The binder covers a mixed surface on a bacterial PilZ domain-containing protein, where strands bearing aromatic and positively charged side chains adjoin a helix and several loops. The binder itself is a nanobody, with three variable loops, CDR1 to CDR3.

Target sequence: MGTQIEINDTLKLTAERGFPARPQVGQTYDFSLPGARLFHRPPVRVFLVEELGGKWKFAGHALIVSQTIDSEADRTSGRFRILKLYDAEYARLATLHESPPGKSYY

Starting nanobody: ELQLVESGGGLVQAGGSLTVSCAASGRIASDSLMAWSRQAPGKERELVAGILGGGFTGYADTVKGRFTISRDNAKNTLYLQMNSLKPEDTAMYYCAAERFDERVGRFSDLYWGQGTQVTVSG

Predicted structure:
């Protein structure tokens, strides 16, 4: 296997980690995740993913507004703004995926 | 001013295979959703397969295991490989894509192509 490239192009949240109860396009929310994560593509656009019961529900697109890696706490926190939410038809298609890309994307 | 043009449709026998393609004439960001939908006569359009940036794919239950979606970002082209075709797969196949509009900082609703006809004789 060649060089493994870690790409953080998803923001996967449970409610406890910051997935909003009533997400709205244009609103900015907080997130907090275990581990050191780097969202590195300018502009820092990610897929917003709700994680429920070990499955991924792609909810839409978000912009990472800010992020802070706390090395001692081994956590990454920040703020994100929702750019788009998929409607019901899109969400059904986006939740057909049960096997995320390799865990190095985390 | 994104245009999507499907091609590769045709008549194929049940059990056969066919690849349809969709060429985009404008920029599509690598993180944009692209998808295939289909519409049979007298029925509503249904999403068949989607591909997100990063290579995440999803399929409708009716085609899972038989169809494969892929995209070539360098060629701005979306593909749908269809195997083990059934008469029930007969439909007009439409390509769709969202586009990120940098002027307003938002993703668009889906752009749609004009479609390519797939007819499976059984």
């Amino acid at each position: 296997m060649g060089t493994q490239i870690e790409i953080n192009d998803t923001l996967k949240l449970t409610a406890e980690r910051g997935f909003p109860a009533r997400p709205q396009v244009g609103q900015t929310y907080d997130f907090s995740l275990p581990g050191a994560r780097l969202f590195h593509r300018p502009p820092v656009r990610v897929f917003l993913v709700e994680e429920l019961g070990g499955k991924w529900k792609f909810a839409g697109h978000a912009l990472i507004v800010s992020q802070t890696i706390d090395s001692e706490a081994d956590r990454t926190s920040g703020r994100f703004r929702i750019l788009k939410l998929y409607d019901a038809e899109y969400a059904r298609l986006a939740t057909l995926h049960e096997s995320p890309p390799g865990k190095s994307y985390y | 001013e994104l245009q999507l043009v499907e091609s590769g449709g045709g008549l194929v026998q049940a059990g056969g295979s066919l690849t349809v393609s969709c060429a985009a004439s404008g920029r599509i960001a690598s993180d944009s959703l692209m998808a295939w939908s289909r519409q049979a006569p007298g029925k509503e359009r249904e999403l068949v397969a989607g591909i997100l940036g990063g290579g995440f794919t999803g399929y409708a239950d009716t085609v899972k295991g038989r169809f494969t979606i892929s995209r070539d970002n360098a060629k701005n082209t979306l593909y749908l490989q269809m195997n083990s075709l059934k008469p029930e797969d007969t439909a007009m196949y439409y390509c769709a894509a969202e586009r990120f509009d940098e002027r307003v900082g938002r993703f668009s609703d889906l752009y749609w192509g004009q479609g390519t006809q797939v007819t499976v004789s059984g």

Numbering runs sequentially along each chain, without an antibody scheme. All structures and outcomes here come from computation, and none has been measured.

At the start, the nanobody's Asp31, Glu98, Phe100, Phe107 and Ser108 gather around target Arg45, His61 and Lys84. Its CDR2 meets an aromatic patch around target Phe58, while its Leu33, Leu47 and Leu110 rest against the helix. Each step makes swaps in the parent, meaning the best design so far.

## Step 1: Leu52 and Phe100

What happens when L52V and F100G trim two hydrophobic side chains?

Prediction: The variant underperforms the parent in silico. In the parent, Leu52 lies against target Phe47 and Phe58, and Phe100 against target Arg45. Valine is shorter and glycine has no side chain, so lost packing is a plausible cause, though the variant cannot be placed reliably.

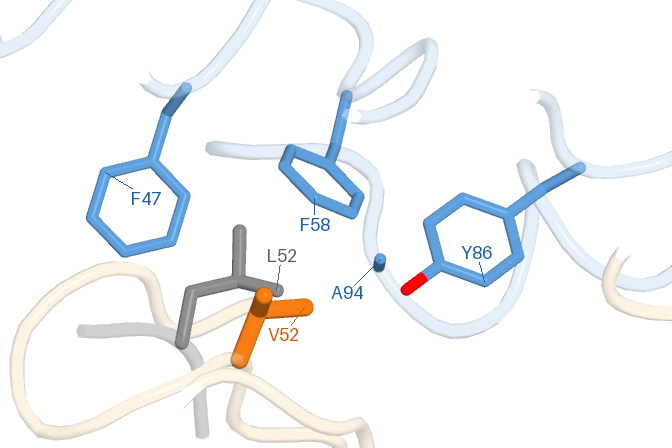
L52V is shown with target Phe47, Phe58, Tyr86 and Ala94, the old side chain in gray, the new in orange and target residues in blue. Here and below, any dashes link polar atoms that lie close in one sampled model; a bond that most other predictions lack is treated as absent in the text.

## Step 2: Asp31 and Phe56

How does the nanobody respond to D31G with F56M?

Prediction: It is predicted to bind more weakly. The parent's Asp31 forms a salt bridge with target Arg45, and its Phe56 sits among target Trp56, Phe58 and His97. The new contacts are uncertain, but losing either the charge or the ring could matter.

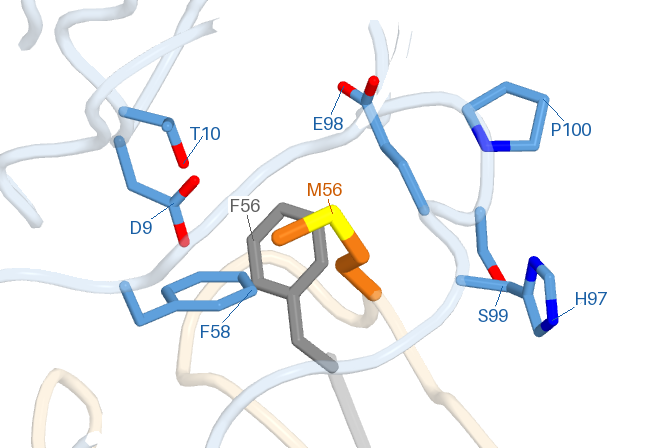
F56M is shown near target Asp9, Thr10, Phe58 and His97.

## Step 3: Phe100 and Ser108

What comes of making CDR3 more polar with F100N and S108E?

Prediction: The pair is predicted to be harmful. It removes the ring that rests on target Arg45 and alters a residue with a backbone hydrogen bond to target Lys84. Glutamate might seem a natural partner for that lysine, but no dependable pose supports the idea.

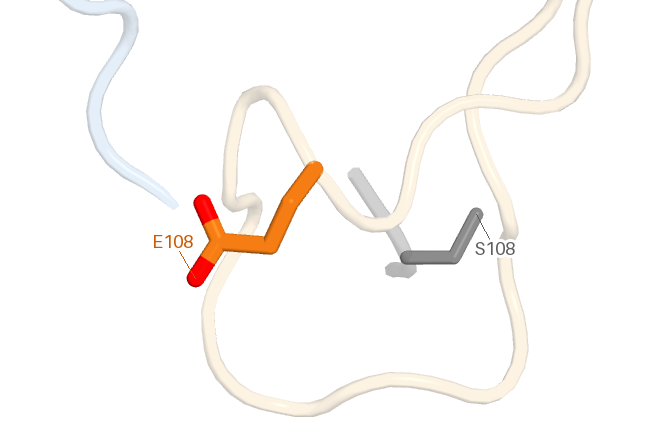
S108E is laid onto the parent's pose, with no target residue near enough to draw.

## Step 4: Asp31 and Ser108

How does D31G fare alongside S108M?

Prediction: This variant also underperforms in silico, and its placement is unclear. Glycine cannot keep the salt bridge to target Arg45, and methionine may disturb the backbone bond to target Lys84. Either swap could be responsible.

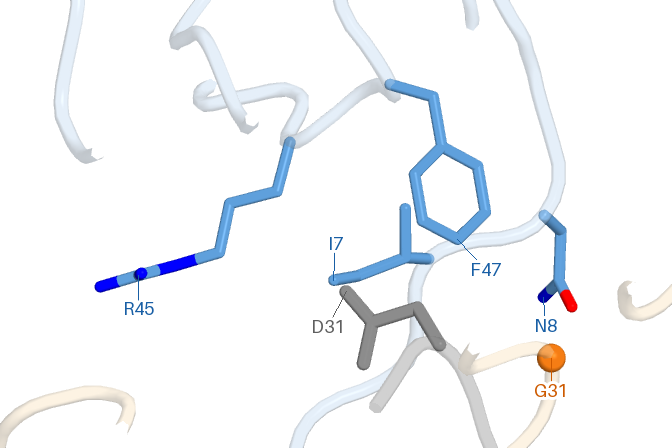
D31G is shown with target Ile7, Asn8, Arg45 and Phe47.

## Step 5: Gly53 and Gly54

What if G53L and G54M give two CDR2 glycines side chains?

Prediction: The swaps are predicted to be harmless, with no clear gain, so the parent stays. Both glycines only graze the target, whereas the new Leu53 packs against target Phe47 and Met54 against target Asp9. Added contact evidently need not improve a design.

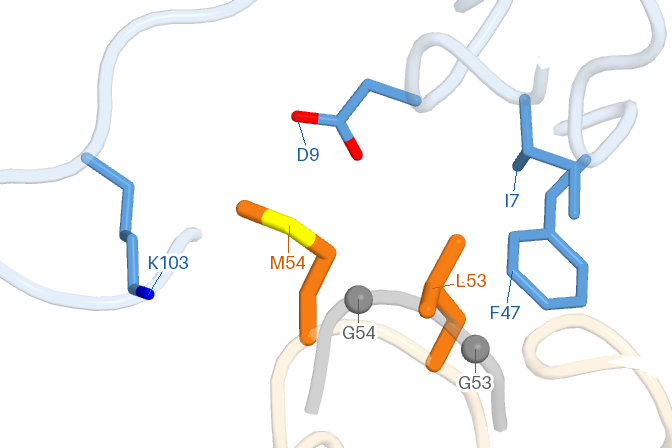
G53L and G54M are shown with target Ile7, Asp9, Phe47 and Lys103.

## Step 6: Gly53 and Gly58

What do G53M and G58V do in the same loop?

Prediction: The design is predicted to bind far more weakly, and it has no reliable pose. The parent's Gly53 brushes target Asp9 and Phe47, and its Gly58 brushes target Leu93 and Leu96. Since position 53 accepts leucine in step 5, crowding at 58 is a reasonable suspicion.

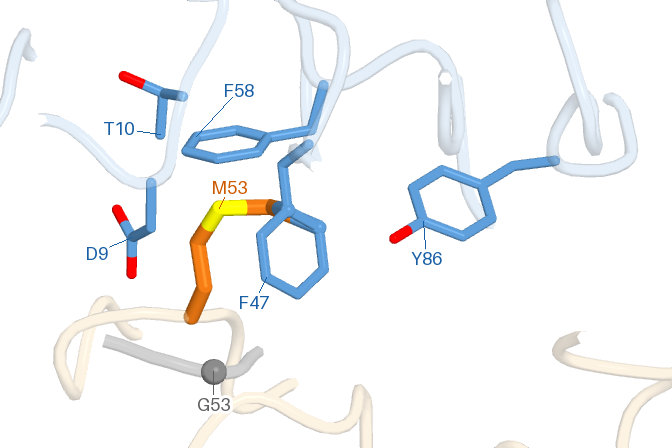
G53M is shown near target Asp9, Thr10, Phe47, Phe58 and Tyr86.

## Step 7: Gly54 and Phe107

What is the effect of adding a methyl group with G54A and a hydroxyl with F107Y?

Prediction: The variant roughly matches the parent in silico and is not kept. Tyr107 preserves the packing against target Arg45, His61, Leu83 and Lys84, adding hydrogen bonds to the first two. Ala54 makes no lasting contact. The new bonds may only repay the cost of taking a hydroxyl out of water.

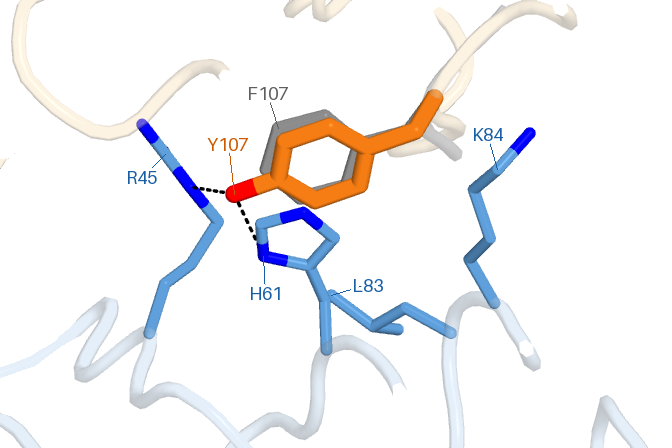
F107Y is shown among target Arg45, His61, Leu83 and Lys84.

## Step 8: Phe56 and Tyr59

Where do F56Y and Y59M, both in CDR2, leave the design?

Prediction: It is predicted to bind more tightly and becomes the parent, carrying both swaps forward. Like the phenylalanine, Tyr56 lies against target Trp56 and Phe58. It gives up target His97 but reaches Asp9, Thr10 and Phe47, with a hydrogen bond to Asp9. Position 59 has only glancing contact before and after, so the tyrosine seems the likelier contributor, although it is not tested alone.

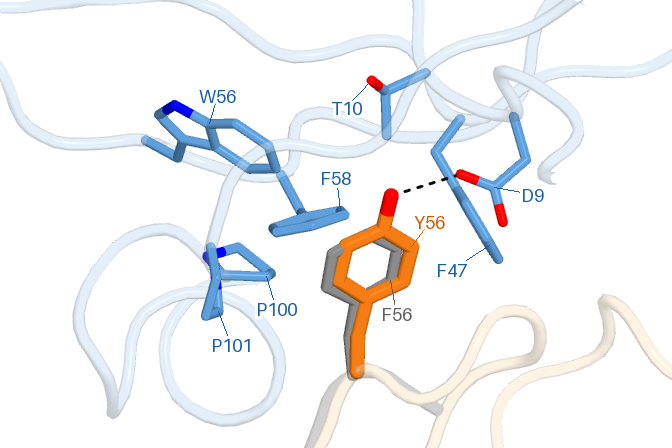
F56Y is shown with target Asp9, Thr10, Phe47, Trp56 and Phe58.

## Step 9: Gly53 and Arg106

What follows when G53F and R106W introduce large rings?

Prediction: Together they are predicted to be very harmful. The parent's Gly53 skims target Asp9 and Phe47, and its Arg106 scarcely reaches target Val25. The rings may crowd the interface or reshape their loops, but without a trustworthy pose the contacts cannot explain the loss.

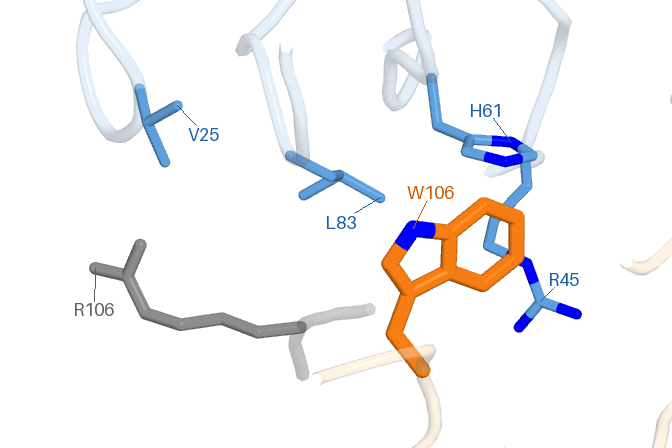
R106W is laid onto the parent's pose beside target Val25, Arg45, His61 and Leu83.

## Step 10: Leu33 and Gly53

How does the interface take two isoleucines, L33I and G53I?

Prediction: The variant underperforms by a wide margin in silico, with no settled placement. The parent's Leu33 rests on target Tyr90 and Leu93, while its Gly53 makes little contact. Isoleucine branches close to the backbone, which could spoil the fit against the helix or strain CDR2.

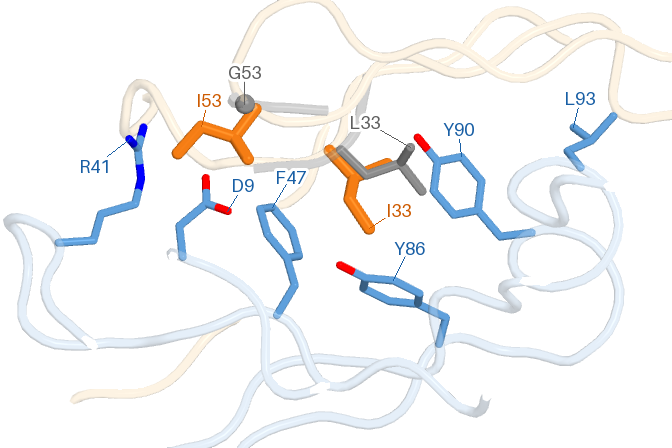
L33I and G53I are shown with target Asp9, Phe47, Tyr90 and Leu93.

## Step 11: Phe100 and Phe107

What if F100W enlarges one CDR3 ring while F107T removes another?

Prediction: The nanobody is predicted to bind much more weakly. Both parent rings lean on target Arg45, and Phe107 also covers target His61, Leu83 and Lys84. The new arrangement is unresolved. Threonine probably cannot fill the space that phenylalanine or tyrosine occupies, though tryptophan may share the blame.

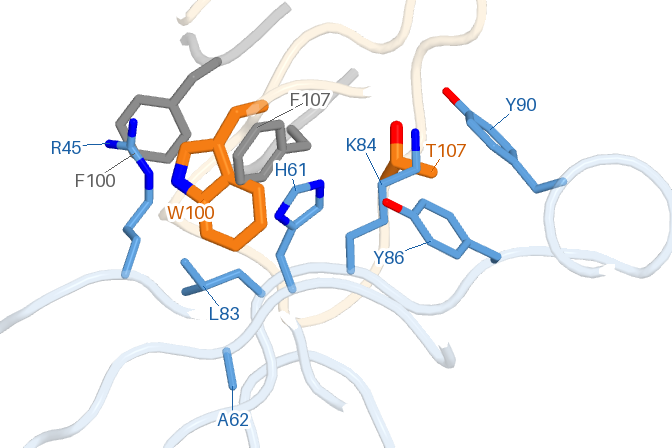
F100W and F107T are laid onto the parent's pose near target Arg45, His61, Leu83 and Lys84.

## Step 12: Gly50 and Leu110

What results from adding one leucine with G50L and removing another with L110N?

Prediction: The variant far outperforms the parent in silico and replaces it, so both swaps are kept. Gly50 hardly reaches target Leu93, but Leu50 nestles against Tyr90, Leu93 and Ala94 on the target helix. Asn110 only grazes target Lys84 and Tyr90, giving up the leucine's packing on Tyr90.

The pose also shifts. Framework Leu47 gains a backbone hydrogen bond to target Glu89, while the nanobody's Tyr56 leaves target Asp9 and Thr10 and picks up Leu96. Filling a hydrophobic gap beside the helix is a plausible reason for the gain, but neither swap is isolated.

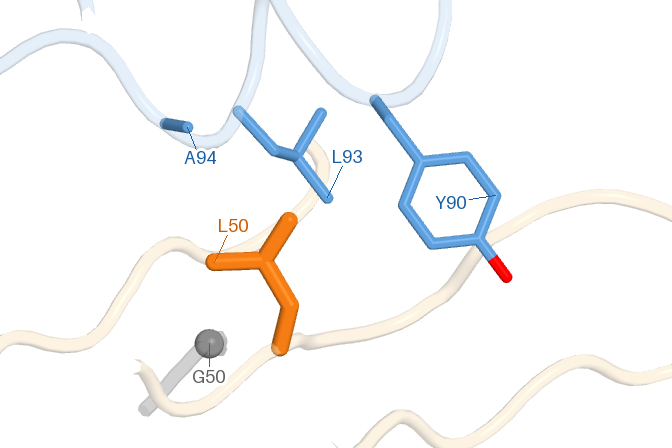
G50L is shown with target Tyr90, Leu93 and Ala94.

## Step 13: Gly58 and Glu98

How do G58L and E98D affect this parent?

Prediction: They are predicted to be strongly harmful, and no reliable pose emerges. The parent's Glu98 forms a salt bridge with target Lys84 and hydrogen bonds with target His61 and Tyr86. Aspartate keeps the charge but may fall short of these partners. Alternatively, bulk at position 58, beside target Leu93, may cause crowding, as suspected in step 6.

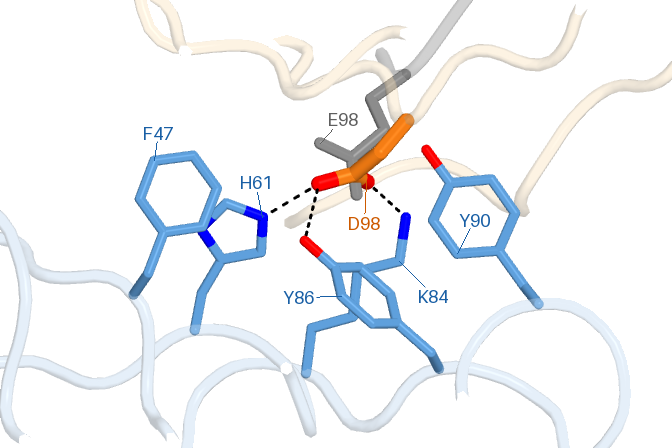
E98D is shown near target His61, Lys84, Tyr86 and Tyr90.

## Step 14: Leu52 and Tyr56

What do L52Y and Y56D do at the aromatic patch?

Prediction: The design is predicted to bind more weakly. Tyr52 keeps target Phe47 and Phe58 and adds Tyr86. Asp56 keeps target Phe58 and Leu96 and adds a hydrogen bond to His97. These contacts alone do not explain the decline, though placing a charge against hydrophobic residues may be costly.

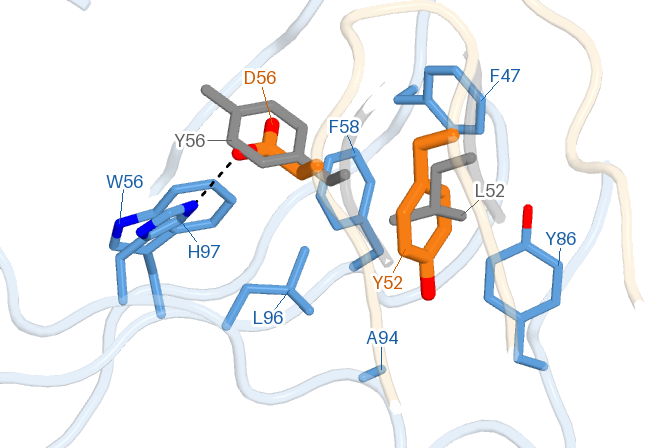
L52Y and Y56D are shown with target Phe47, Phe58, Tyr86, Leu96 and His97.

## Step 15: Met59 and Gly105

What happens when M59Y restores the original tyrosine and G105D adds an acid?

Prediction: The pair is predicted to be harmless, and the parent stays. Before and after, position 59 just brushes target Leu93 and position 105 target Leu83. Elsewhere, the nanobody's Asn110 gains a hydrogen bond to target Lys84, while its Glu98 loses one to target Tyr86.

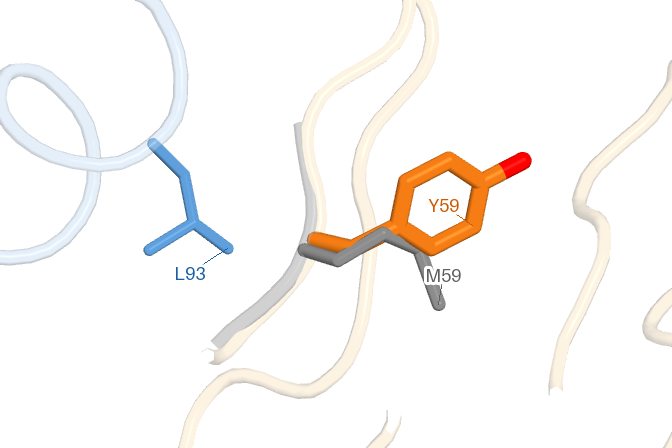
M59Y is shown beside target Leu93.

## Step 16: Gly55 and Met59

How does M59Y fare with G55R instead?

Prediction: The variant is about level with the parent in silico and is not adopted. Arg55 forms a salt bridge with target Asp9 where glycine has no steady contact, and Tyr59 remains peripheral. Tyr56 regains target Asp9 and Phe47, and Leu52 reaches target Tyr86, but the nanobody's Glu98 loses its hydrogen bond to that tyrosine. The gains and losses may cancel.

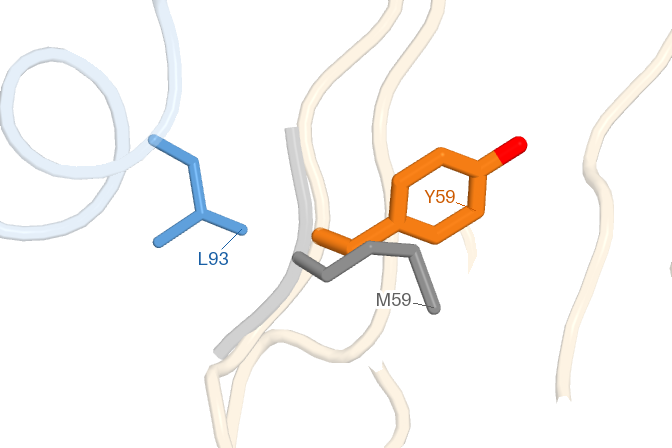
M59Y is shown in this variant with target Leu93.

## Step 17: Ala29 and Asp31

What comes of placing two tryptophans in CDR1, A29W and D31W?

Prediction: The variant underperforms in silico. Trp29 reaches target His61, where alanine has no steady contact, and Trp31 spreads over target Thr3, Ile5, Asp9 and Phe47. However, target Arg45 loses both its salt bridge and its packing with the nanobody's Phe107, and the hydrogen bond from binder Glu98 to target Tyr86 disappears. The added packing apparently does not compensate.

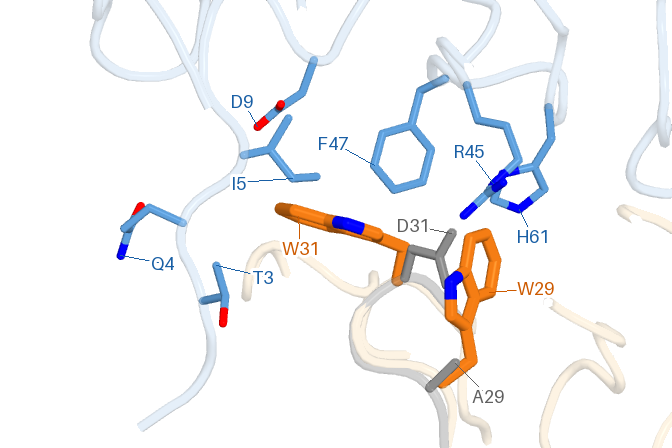
A29W and D31W are shown with target Thr3, Ile5, Asp9, Arg45, Phe47 and His61.

## What the predictions favor

The best design is the one from step 12, carrying G50L, F56Y, Y59M and L110N. It is predicted to bind far more tightly than the starting nanobody, with moderate confidence in the modelled interface.

Final nanobody: ELQLVESGGGLVQAGGSLTVSCAASGRIASDSLMAWSRQAPGKERELVALILGGGYTGMADTVKGRFTISRDNAKNTLYLQMNSLKPEDTAMYYCAAERFDERVGRFSDNYWGQGTQVTVSG

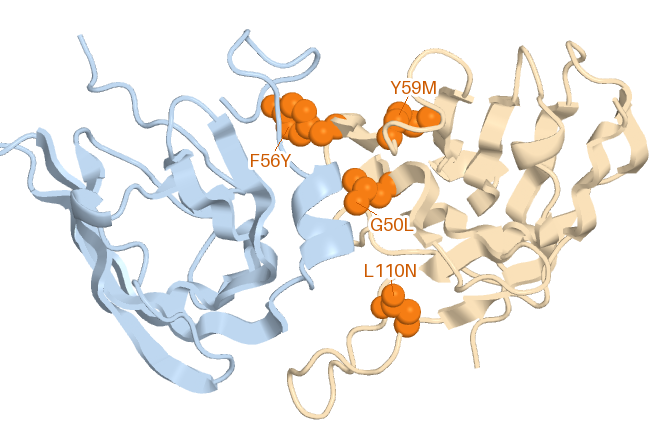
The final complex is shown with the target in pale blue, the binder in pale orange and side chains that differ from the start as orange spheres.

The predictions favor hydrophobic cover for the target helix around Tyr90, Leu93 and Ala94, supplied by the nanobody's Leu33, Ala35, Leu47 and Leu50. Next to it, target Phe47, Phe58 and Leu96 appear well served by leucine at binder position 52 and an aromatic ring at 56.

Along the charged strands, the favored binder keeps Asp31 for target Arg45 and the full reach of Glu98 for target His61, Lys84 and nearby Tyr86. It also keeps phenylalanine at 100 and either phenylalanine or tyrosine at 107.

Because the swaps come in pairs, the cautions are inferences. The predictions favor leaving binder Gly58 and Ser108 alone, and taking care at position 53, where only the leucine variant holds level. They give little reward for extra contacts at 54 or 55, and they disfavor designs that put an acid at 56 or give up the existing salt bridges and aromatic packing.